# Changing a nanobody's interface with a Microbulbifer aldehyde-activating protein

The starting design was a nanobody placed against an aldehyde-activating protein from Microbulbifer. All structures and binding outcomes here came from computation, not measurement.

Target sequence: MKPFGSCHCGNIPLEVARLPTEVTSCNCSLCRRYAGLWAYYEPSEVNIHYQNPVKSFYIWGDRDIEHHRCHSCGCLTHHITTDKCPVKRIAVNARMAAPELLKNLKIRQVDGASF

Starting nanobody: EVQLVESGGGLVQPGGSLRLSCAASGFTFTPLDYIHWVRRAPGKGEELVARLRLSNGRTYYADSVKGRFTISADISKNTAYLQMNSLRVEDTAVYYCARKVLIFGGGNTLGIVEHWGQGTLVTVSS

Predicted structure:
């Protein structure tokens, strides 16, 4: 596992099996407000290390996705599919990574709002 | 080749009914698919009429058609439908079927694939 990044206060370090080359920017109602940059992984490819294990997330709509944030500093760190989703994925927010990693990523625009 | 082909449009009097079909070929509908019916009336932009999420059956309907239109799909026939009842003159439009699906690819990406049919004309007139 490779270090990817963390929330600002350090409570939620993120590790991934491989650093991403591309991230997704979605324009749906929630994502345009969050301004997240998502790299998608199989659950076994991500380690999420809560220092304080208090979980905080938002869920809405069809309740397919939990959008997780640090309860202390508020950073949006990752989102996780629920059992209501037909696939199982974890996405990490590349905004949690150092600027050097971010500057080399290709950003793919996705029209989630048209769903 | 991936195709969506709409059929079932035509001329109908106000209060009448039509059933539109959207037959898919070159791919099979999956639980990841969203089926949309979109219409374009003369001089107007596109209006989302109905949406069906195949994984859970959840639907959306525009307020202008609620209670009158029903979206459905028959996976065994690889076909989606729009049942249109109590038709009004303002329902006159070209109706398009669209399939949208989330695809996870290499490089840790999420993509959206969408396919559109050619449209079928519905005219509601006395």
């Amino acid at each position: 596992m490779k270090p990817f990044g963390s929330c600002h206060c350090g409570n939620i370090p993120l590790e991934v099996a491989r650093l991403p080359t591309e991230v997704t920017s979605c324009n749906c109602s929630l994502c345009r407000r969050y301004a997240g940059l998502w790299a998608y992984y199989e659950p076994s490819e991500v380690n999420i290390h809560y220092q304080n294990p208090v979980k905080s997330f938002y869920i809405w709509g069809d309740r397919d996705i939990e959008h997780h944030r640090c309860h202390s500093c508020g950073c949006l760190t990752h989102h996780i599919t629920t059992d209501k989703c037909p696939v199982k994925r974890i996405a990490v927010n590349a905004r949690m990574a150092a600027p050097e990693l971010l500057k080399n990523l290709k950003i793919r625009q996705v029209d989630g709002a048209s769903f | 080749e991936v195709q969506l082909v709409e059929s079932g449009g035509g001329l109908v009097q106000p209060g009448g009914s039509l059933r539109l079909s959207c037959a898919a070929s070159g791919f099979t509908f999956t639980p990841l698919d969203y089926i949309h019916w979109v219409r374009r009336a003369p001089g107007k932009g596109e209006e989302l009429v109905a949406r069906l999420r195949l994984s859970n059956g959840r639907t959306y309907y525009a307020d202008s058609v609620k209670g009158r239109f029903t979206i459905s799909a028959d996976i065994s026939k690889n076909t989606a439908y729009l049942q249109m009842n109590s038709l009004r003159v303002e329902d006159t439009a070209v109706y398009y079927c669209a399939r949208k699906v989330l695809i996870f690819g290499g490089g840790n990406t999420l993509g959206i694939v969408e396919h559109w049919g050619q449209g079928t004309l519905v005219t509601v007139s006395s």

With residues numbered sequentially along each chain, not by an antibody scheme, the binding loops sat as follows. In CDR1, P31 and L32 covered the target's P86/V87 patch. In CDR2, R53 and R58 formed salt bridges with the target's acidic D62/D64 patch. CDR3 lay along the strands carrying target T24 and Y40, and residues from all three loops gathered around target F115.

## 1. R51→S/E114→D

Binder R51 lay against target F115 and hydrogen-bonded to its backbone, while binder E114 only grazed target S114. After both changes, the predicted affinity was far lower than that of the starting design, which remained the template, meaning the best design so far. The variant could not be placed reliably. Serine was probably too short to replace arginine's contacts, although neither change was tested alone.

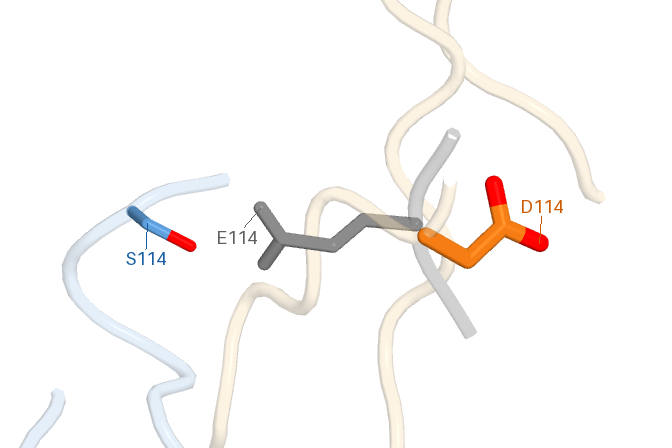
E114→D near target S114, overlaid on the template's pose, with the old side chain gray, the new one orange and the target blue. These views use one predicted model apiece and draw its polar contacts as dashes; the description keeps to bonds found in a majority of the models.

## 2. T109→G

Binder T109, in CDR3, rested against target E22. In the T109→G variant, predicted recognition of the target was better, and it became the template. Glycine only brushed target E22, T24 and Y40, but binder G107 gained a backbone-to-backbone hydrogen bond with target T21. Removing the branched side chain may have let the loop settle closer, outweighing contacts that binder H36 and K100 lost with target S114.

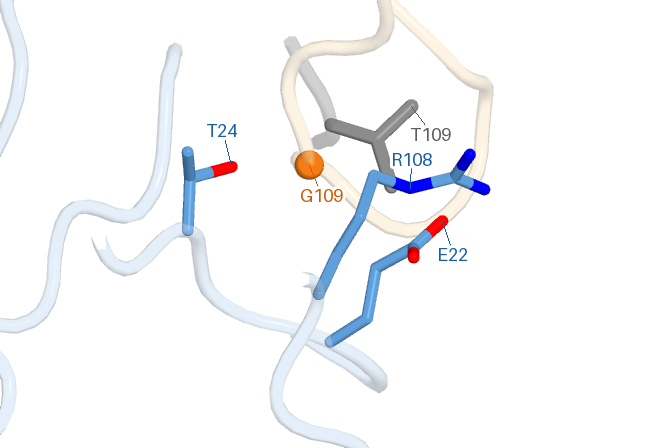
T109→G with target E22, T24 and R108.

## 3. N108→V/I112→L

Binder N108 hydrogen-bonded to the backbone of target Y40 and touched P20, A39 and Y41. Binder I112 contacted target V110 and F115. The affinity prediction showed a steep decline from the template, and no dependable binding geometry emerged. Valine lacks asparagine's hydrogen-bonding amide, a plausible cost, though the leucine's share was unknown.

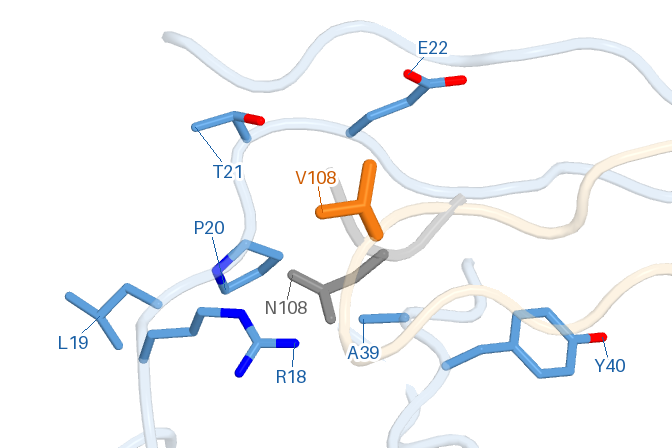
N108→V with target residues including P20, A39 and Y40.

## 4. N56→Y/F104→Q

Binder N56 hydrogen-bonded to target D62, and binder F104 sat against target Y40, V87 and R89. After these changes, the computed affinity was much lower, and the nanobody's position became uncertain. Glutamine may have covered that largely nonpolar surface poorly, or tyrosine may have crowded the acidic patch.

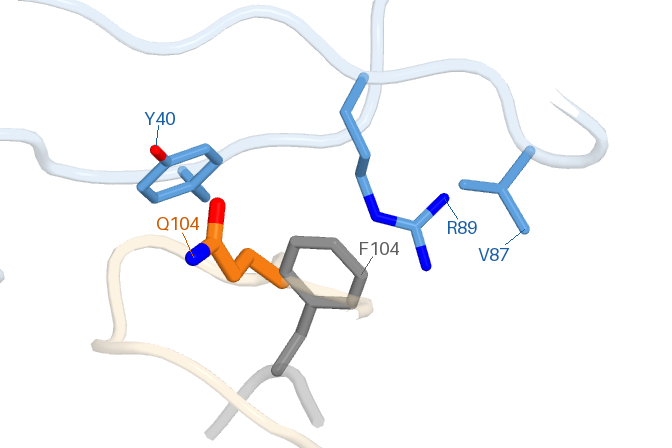
F104→Q with target Y40, V87 and R89.

## 5. G105→V/I112→E

In CDR3, G105 had no consistent target contact, whereas I112 leaned on target V110 and F115. In this variant, modelled recognition was better, and both changes entered the template.

V105 lightly touched target E22 and R108. E112 lay against target D111 and F115 and hydrogen-bonded to the D111 backbone, while binder R51, N56 and K100 each lost a hydrogen bond. Glutamate may have suited this spot by combining a carbon stem for packing with a tip that accepts hydrogen bonds, but the gain could not be assigned to either change.

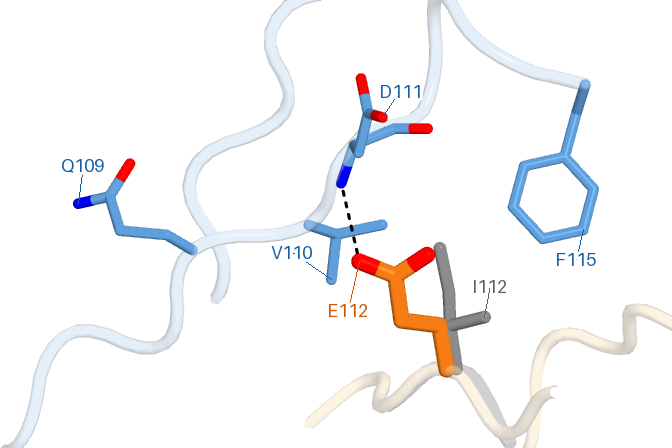
I112→E with target Q109, V110, D111 and F115.

## 6. G111→L

Binder G111 made only glancing contact with target R108 and V110. The affinity prediction for G111→L marked a decline from the template. Leucine contacted target C26 and V110, and the nanobody adopted a different pose. The earlier arrangement probably lacked room for it, so the new contacts may have come at the expense of the overall fit.

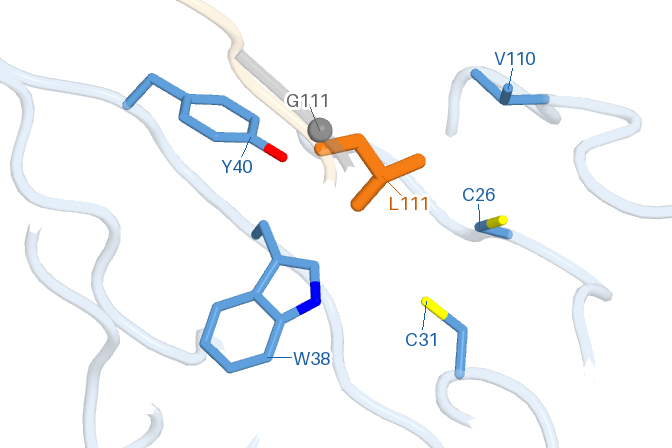
G111→L with target C26, W38, Y40 and V110, the earlier binder overlaid on the new pose.

## 7. R53→G/L102→F

Binder R53 formed salt bridges with target D62 and D64, and binder L102 touched target F115. After the two changes, the expected affinity was far lower, with no trustworthy model of the complex. Glycine removed a positive charge facing the acidic patch, while phenylalanine added bulk beside the target's ring. Either could have been responsible.

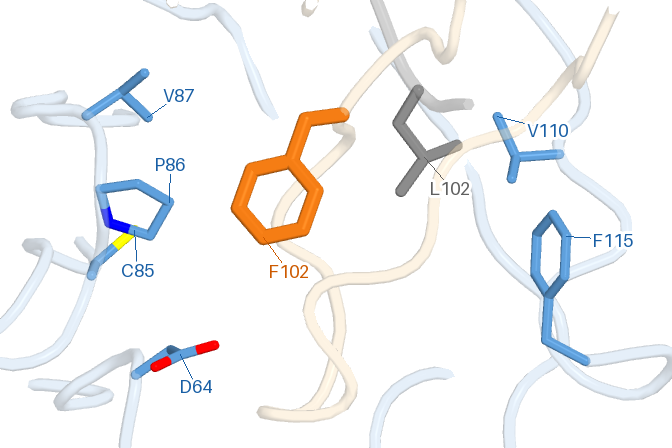
L102→F with target residues including V110 and F115.

## 8. R53→K/N56→S

Binder R53 paired with target D62 and D64, while binder N56 by now only skimmed D62. In the R53→K/N56→S variant, recognition was predicted to be better, and it became the template.

Lysine kept both salt bridges, and serine sat against target D62 and hydrogen-bonded to it. Binder P31 gained contact with target P86, binder H36 met target F115, and binder R51 recovered its bond to the F115 backbone. Together, the smaller side chains may have allowed closer seating while preserving the charge pairing.

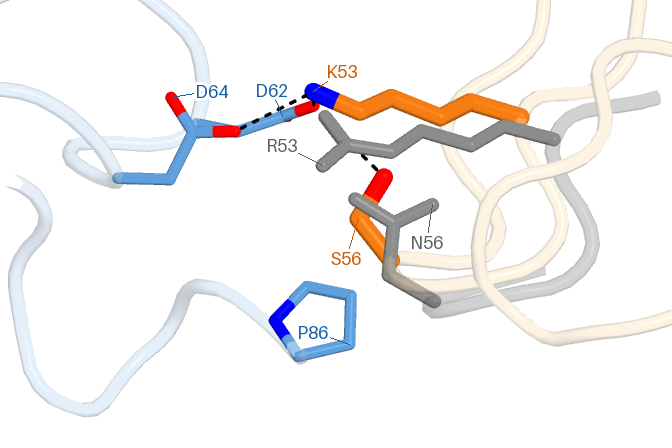
R53→K/N56→S with target D62, D64 and P86.

## 9. L52→I/L102→F

Binder L52 had no lasting contact with the target, and binder L102 adjoined target F115. The computed verdict on affinity was a large drop from the template, with no clear pose. L102→F had now appeared in two sharply poorer variants, suggesting crowding near target F115, although isoleucine could also have disturbed the shape of CDR2.

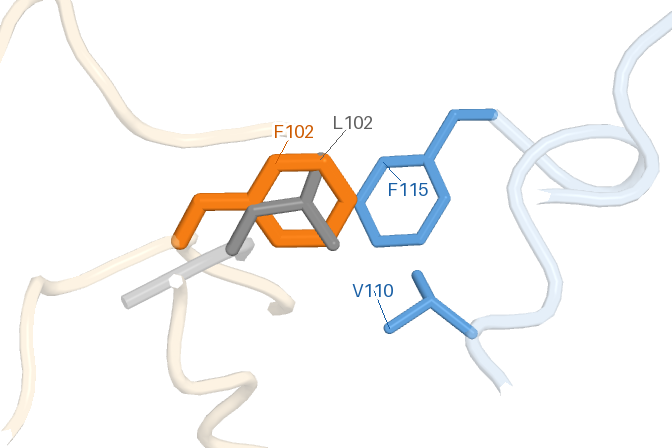
L102→F with target V110 and F115.

## 10. L32→P/R58→Y

Binder L32 covered target P86 and V87. Binder R58 formed a salt bridge with target D62 and hydrogen-bonded to the backbone of target G61. After both were replaced, the predicted affinity was much lower, and the binding mode was unresolved. Proline may have distorted CDR1, and tyrosine could not supply arginine's charge, but their effects were not separated.

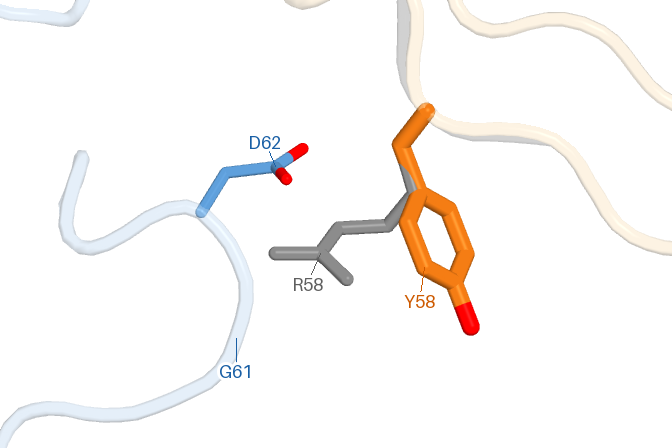
R58→Y with target G61 and D62, overlaid on the template's pose.

## 11. S56→N/G109→T

Binder S56 hydrogen-bonded to target D62, and binder G109 brushed target E22, T24 and Y40. In this variant, which restored both original residues, modelled recognition was far poorer and no reliable placement emerged. The starting design had accommodated both, so the larger side chains may have conflicted with other changes adopted since.

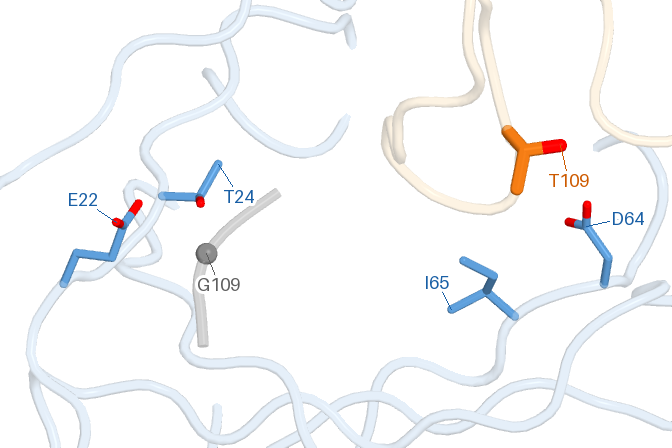
G109→T with target residues including E22 and T24, overlaid on the template's pose.

## 12. V105→E/G109→K

Binder V105 grazed target E22 and R108, and binder G109 lay lightly over target E22, T24 and Y40. The affinity prediction registered a severe decline from the template, and the complex was poorly defined. Although each new charge had an opposite charge nearby on the target, pairing requires suitable geometry. Losing glycine may have prevented the loop from taking its earlier shape.

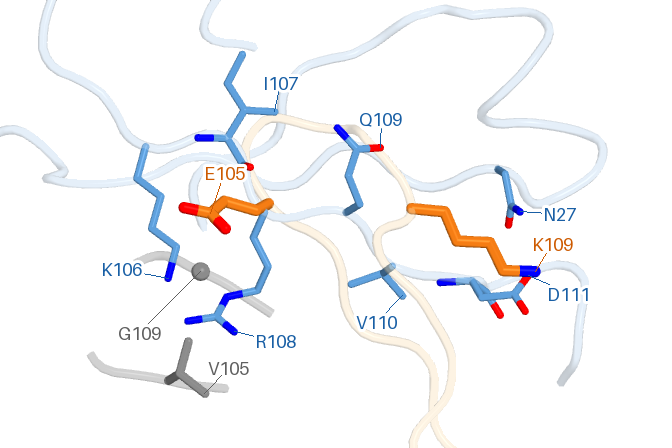
V105→E/G109→K with target residues including N27, R108 and V110, overlaid on the template's pose.

## 13. G109→W/E112→Y

Binder G109 skimmed the target strands, while binder E112 bonded to the backbone of target D111 and touched F115. After both became aromatic, the computed affinity was far lower, without a convincing pose. Tryptophan was plausibly too large where glycine had outperformed even threonine, and tyrosine may have forfeited glutamate's hydrogen bond.

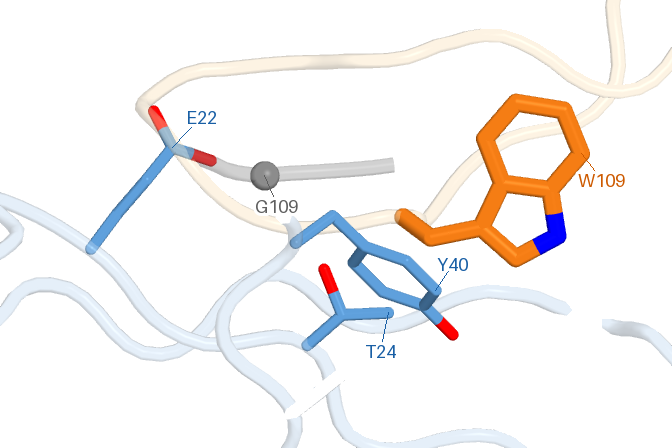
G109→W with target E22, T24 and Y40, overlaid on the template's pose.

## 14. F104→V/L110→F

Binder F104 contacted target Y40, V87 and R89. Binder L110 rested on target T24 and Y40, its backbone hydrogen-bonding to T24. In this variant, predicted recognition was much poorer, and the nanobody had no well-defined position. Both replacements were still hydrophobic, which suggested that shape mattered around target Y40: valine may have left a gap, or phenylalanine caused a clash.

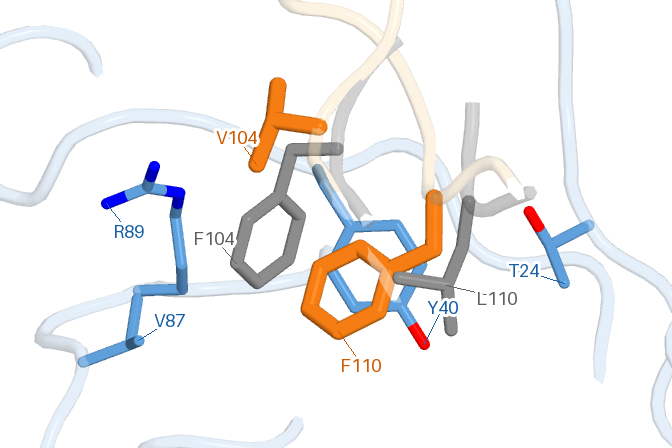
F104→V/L110→F with target T24, Y40, V87 and R89.

## 15. L32→Y

Binder L32 lay on target P86 and V87. The computed assessment of affinity for L32→Y was a decline from the template. Tyrosine touched the same residues, but binder R58 and K100 lost their hydrogen bonds to the backbones of target G61 and S114, respectively. The larger ring may have nudged the nanobody enough to loosen contacts in other loops.

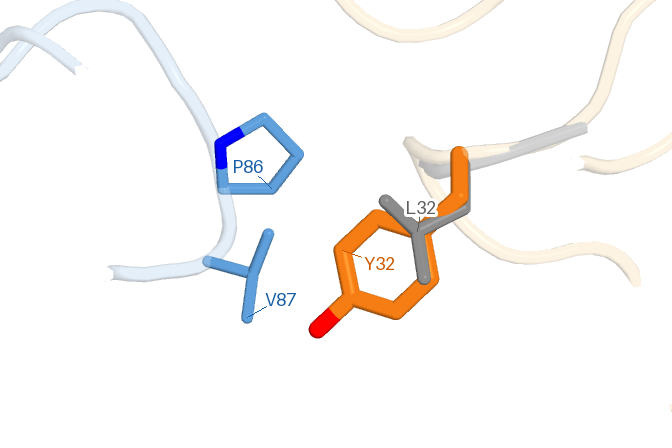
L32→Y with target P86 and V87.

## 16. L32→Y/N108→V

Binder L32 met target P86 and V87, while binder N108 sat among target P20, A39 and Y41 and bonded to the Y40 backbone. After these changes, the expected affinity was far lower than the template's, and no credible pose remained. Because L32→Y alone had cost less, the comparison implicated N108→V, probably through loss of the amide's hydrogen bond.

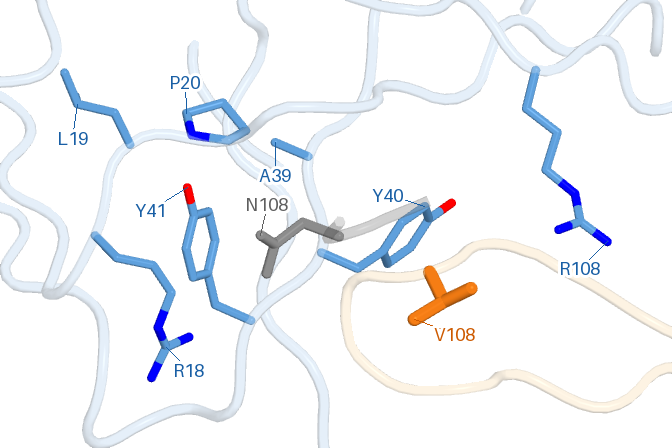
N108→V with target residues including P20, A39, Y40 and Y41.

## 17. K100→S/L102→I

Binder K100 hydrogen-bonded to the side chain and backbone of target S114 and, like binder L102, contacted target F115. In this variant, computed recognition was far poorer, and the placement was uncertain. Serine probably lacked lysine's reach, while isoleucine's branching closer to the backbone may have fitted the target's ring less well.

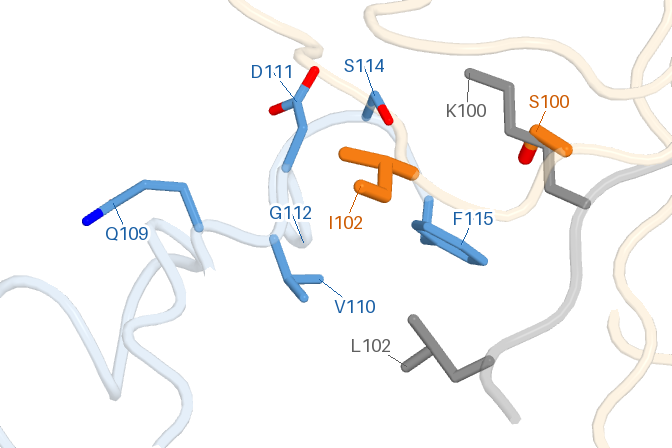
K100→S/L102→I with target residues including S114 and F115, overlaid on the template's pose.

## The final design and what the target favored

The best design was variant 8, which carried R53→K/N56→S/G105→V/T109→G/I112→E. It was predicted to bind far better than the starting design, and its interface was modelled with confidence.

Final nanobody: EVQLVESGGGLVQPGGSLRLSCAASGFTFTPLDYIHWVRRAPGKGEELVARLKLSSGRTYYADSVKGRFTISADISKNTAYLQMNSLRVEDTAVYYCARKVLIFVGGNGLGEVEHWGQGTLVTVSS

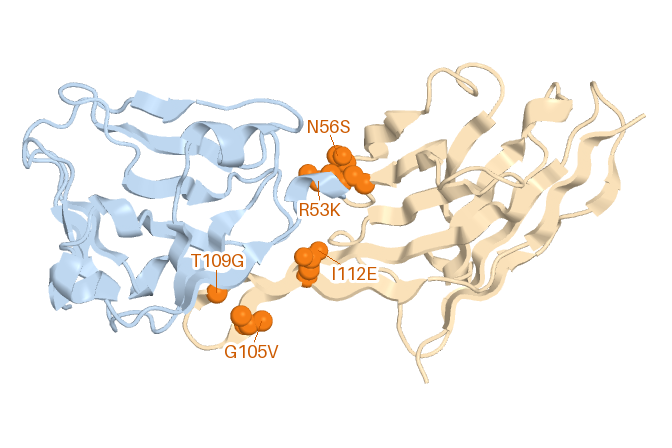
The final complex, with the target pale blue, the binder pale orange and side chains that differ from the start as orange spheres.

At the target's acidic D62/D64 patch, the predictions favored positive side chains at binder positions 53 and 58, with a small hydrogen-bonding serine at 56. Around target S114 and F115, they favored keeping the long binder residues R51 and K100 alongside L102, with binder E112 reaching the backbone of target D111. The nonpolar contacts appeared to depend on shape, with binder L32 on target P86 and V87, and binder F104 and L110 against target Y40.

Along the target's strands, the predictions favored a close-fitting CDR3, with asparagine at 108 and glycine at 109 and 111. They argued against added bulk at binder positions 32, 109 and 111, and against valine at 108. Less certainly, because those changes came only in pairs, they also discouraged removing the binder's positive interface charges or reshaping its hydrophobic side chains at 102, 104 and 110.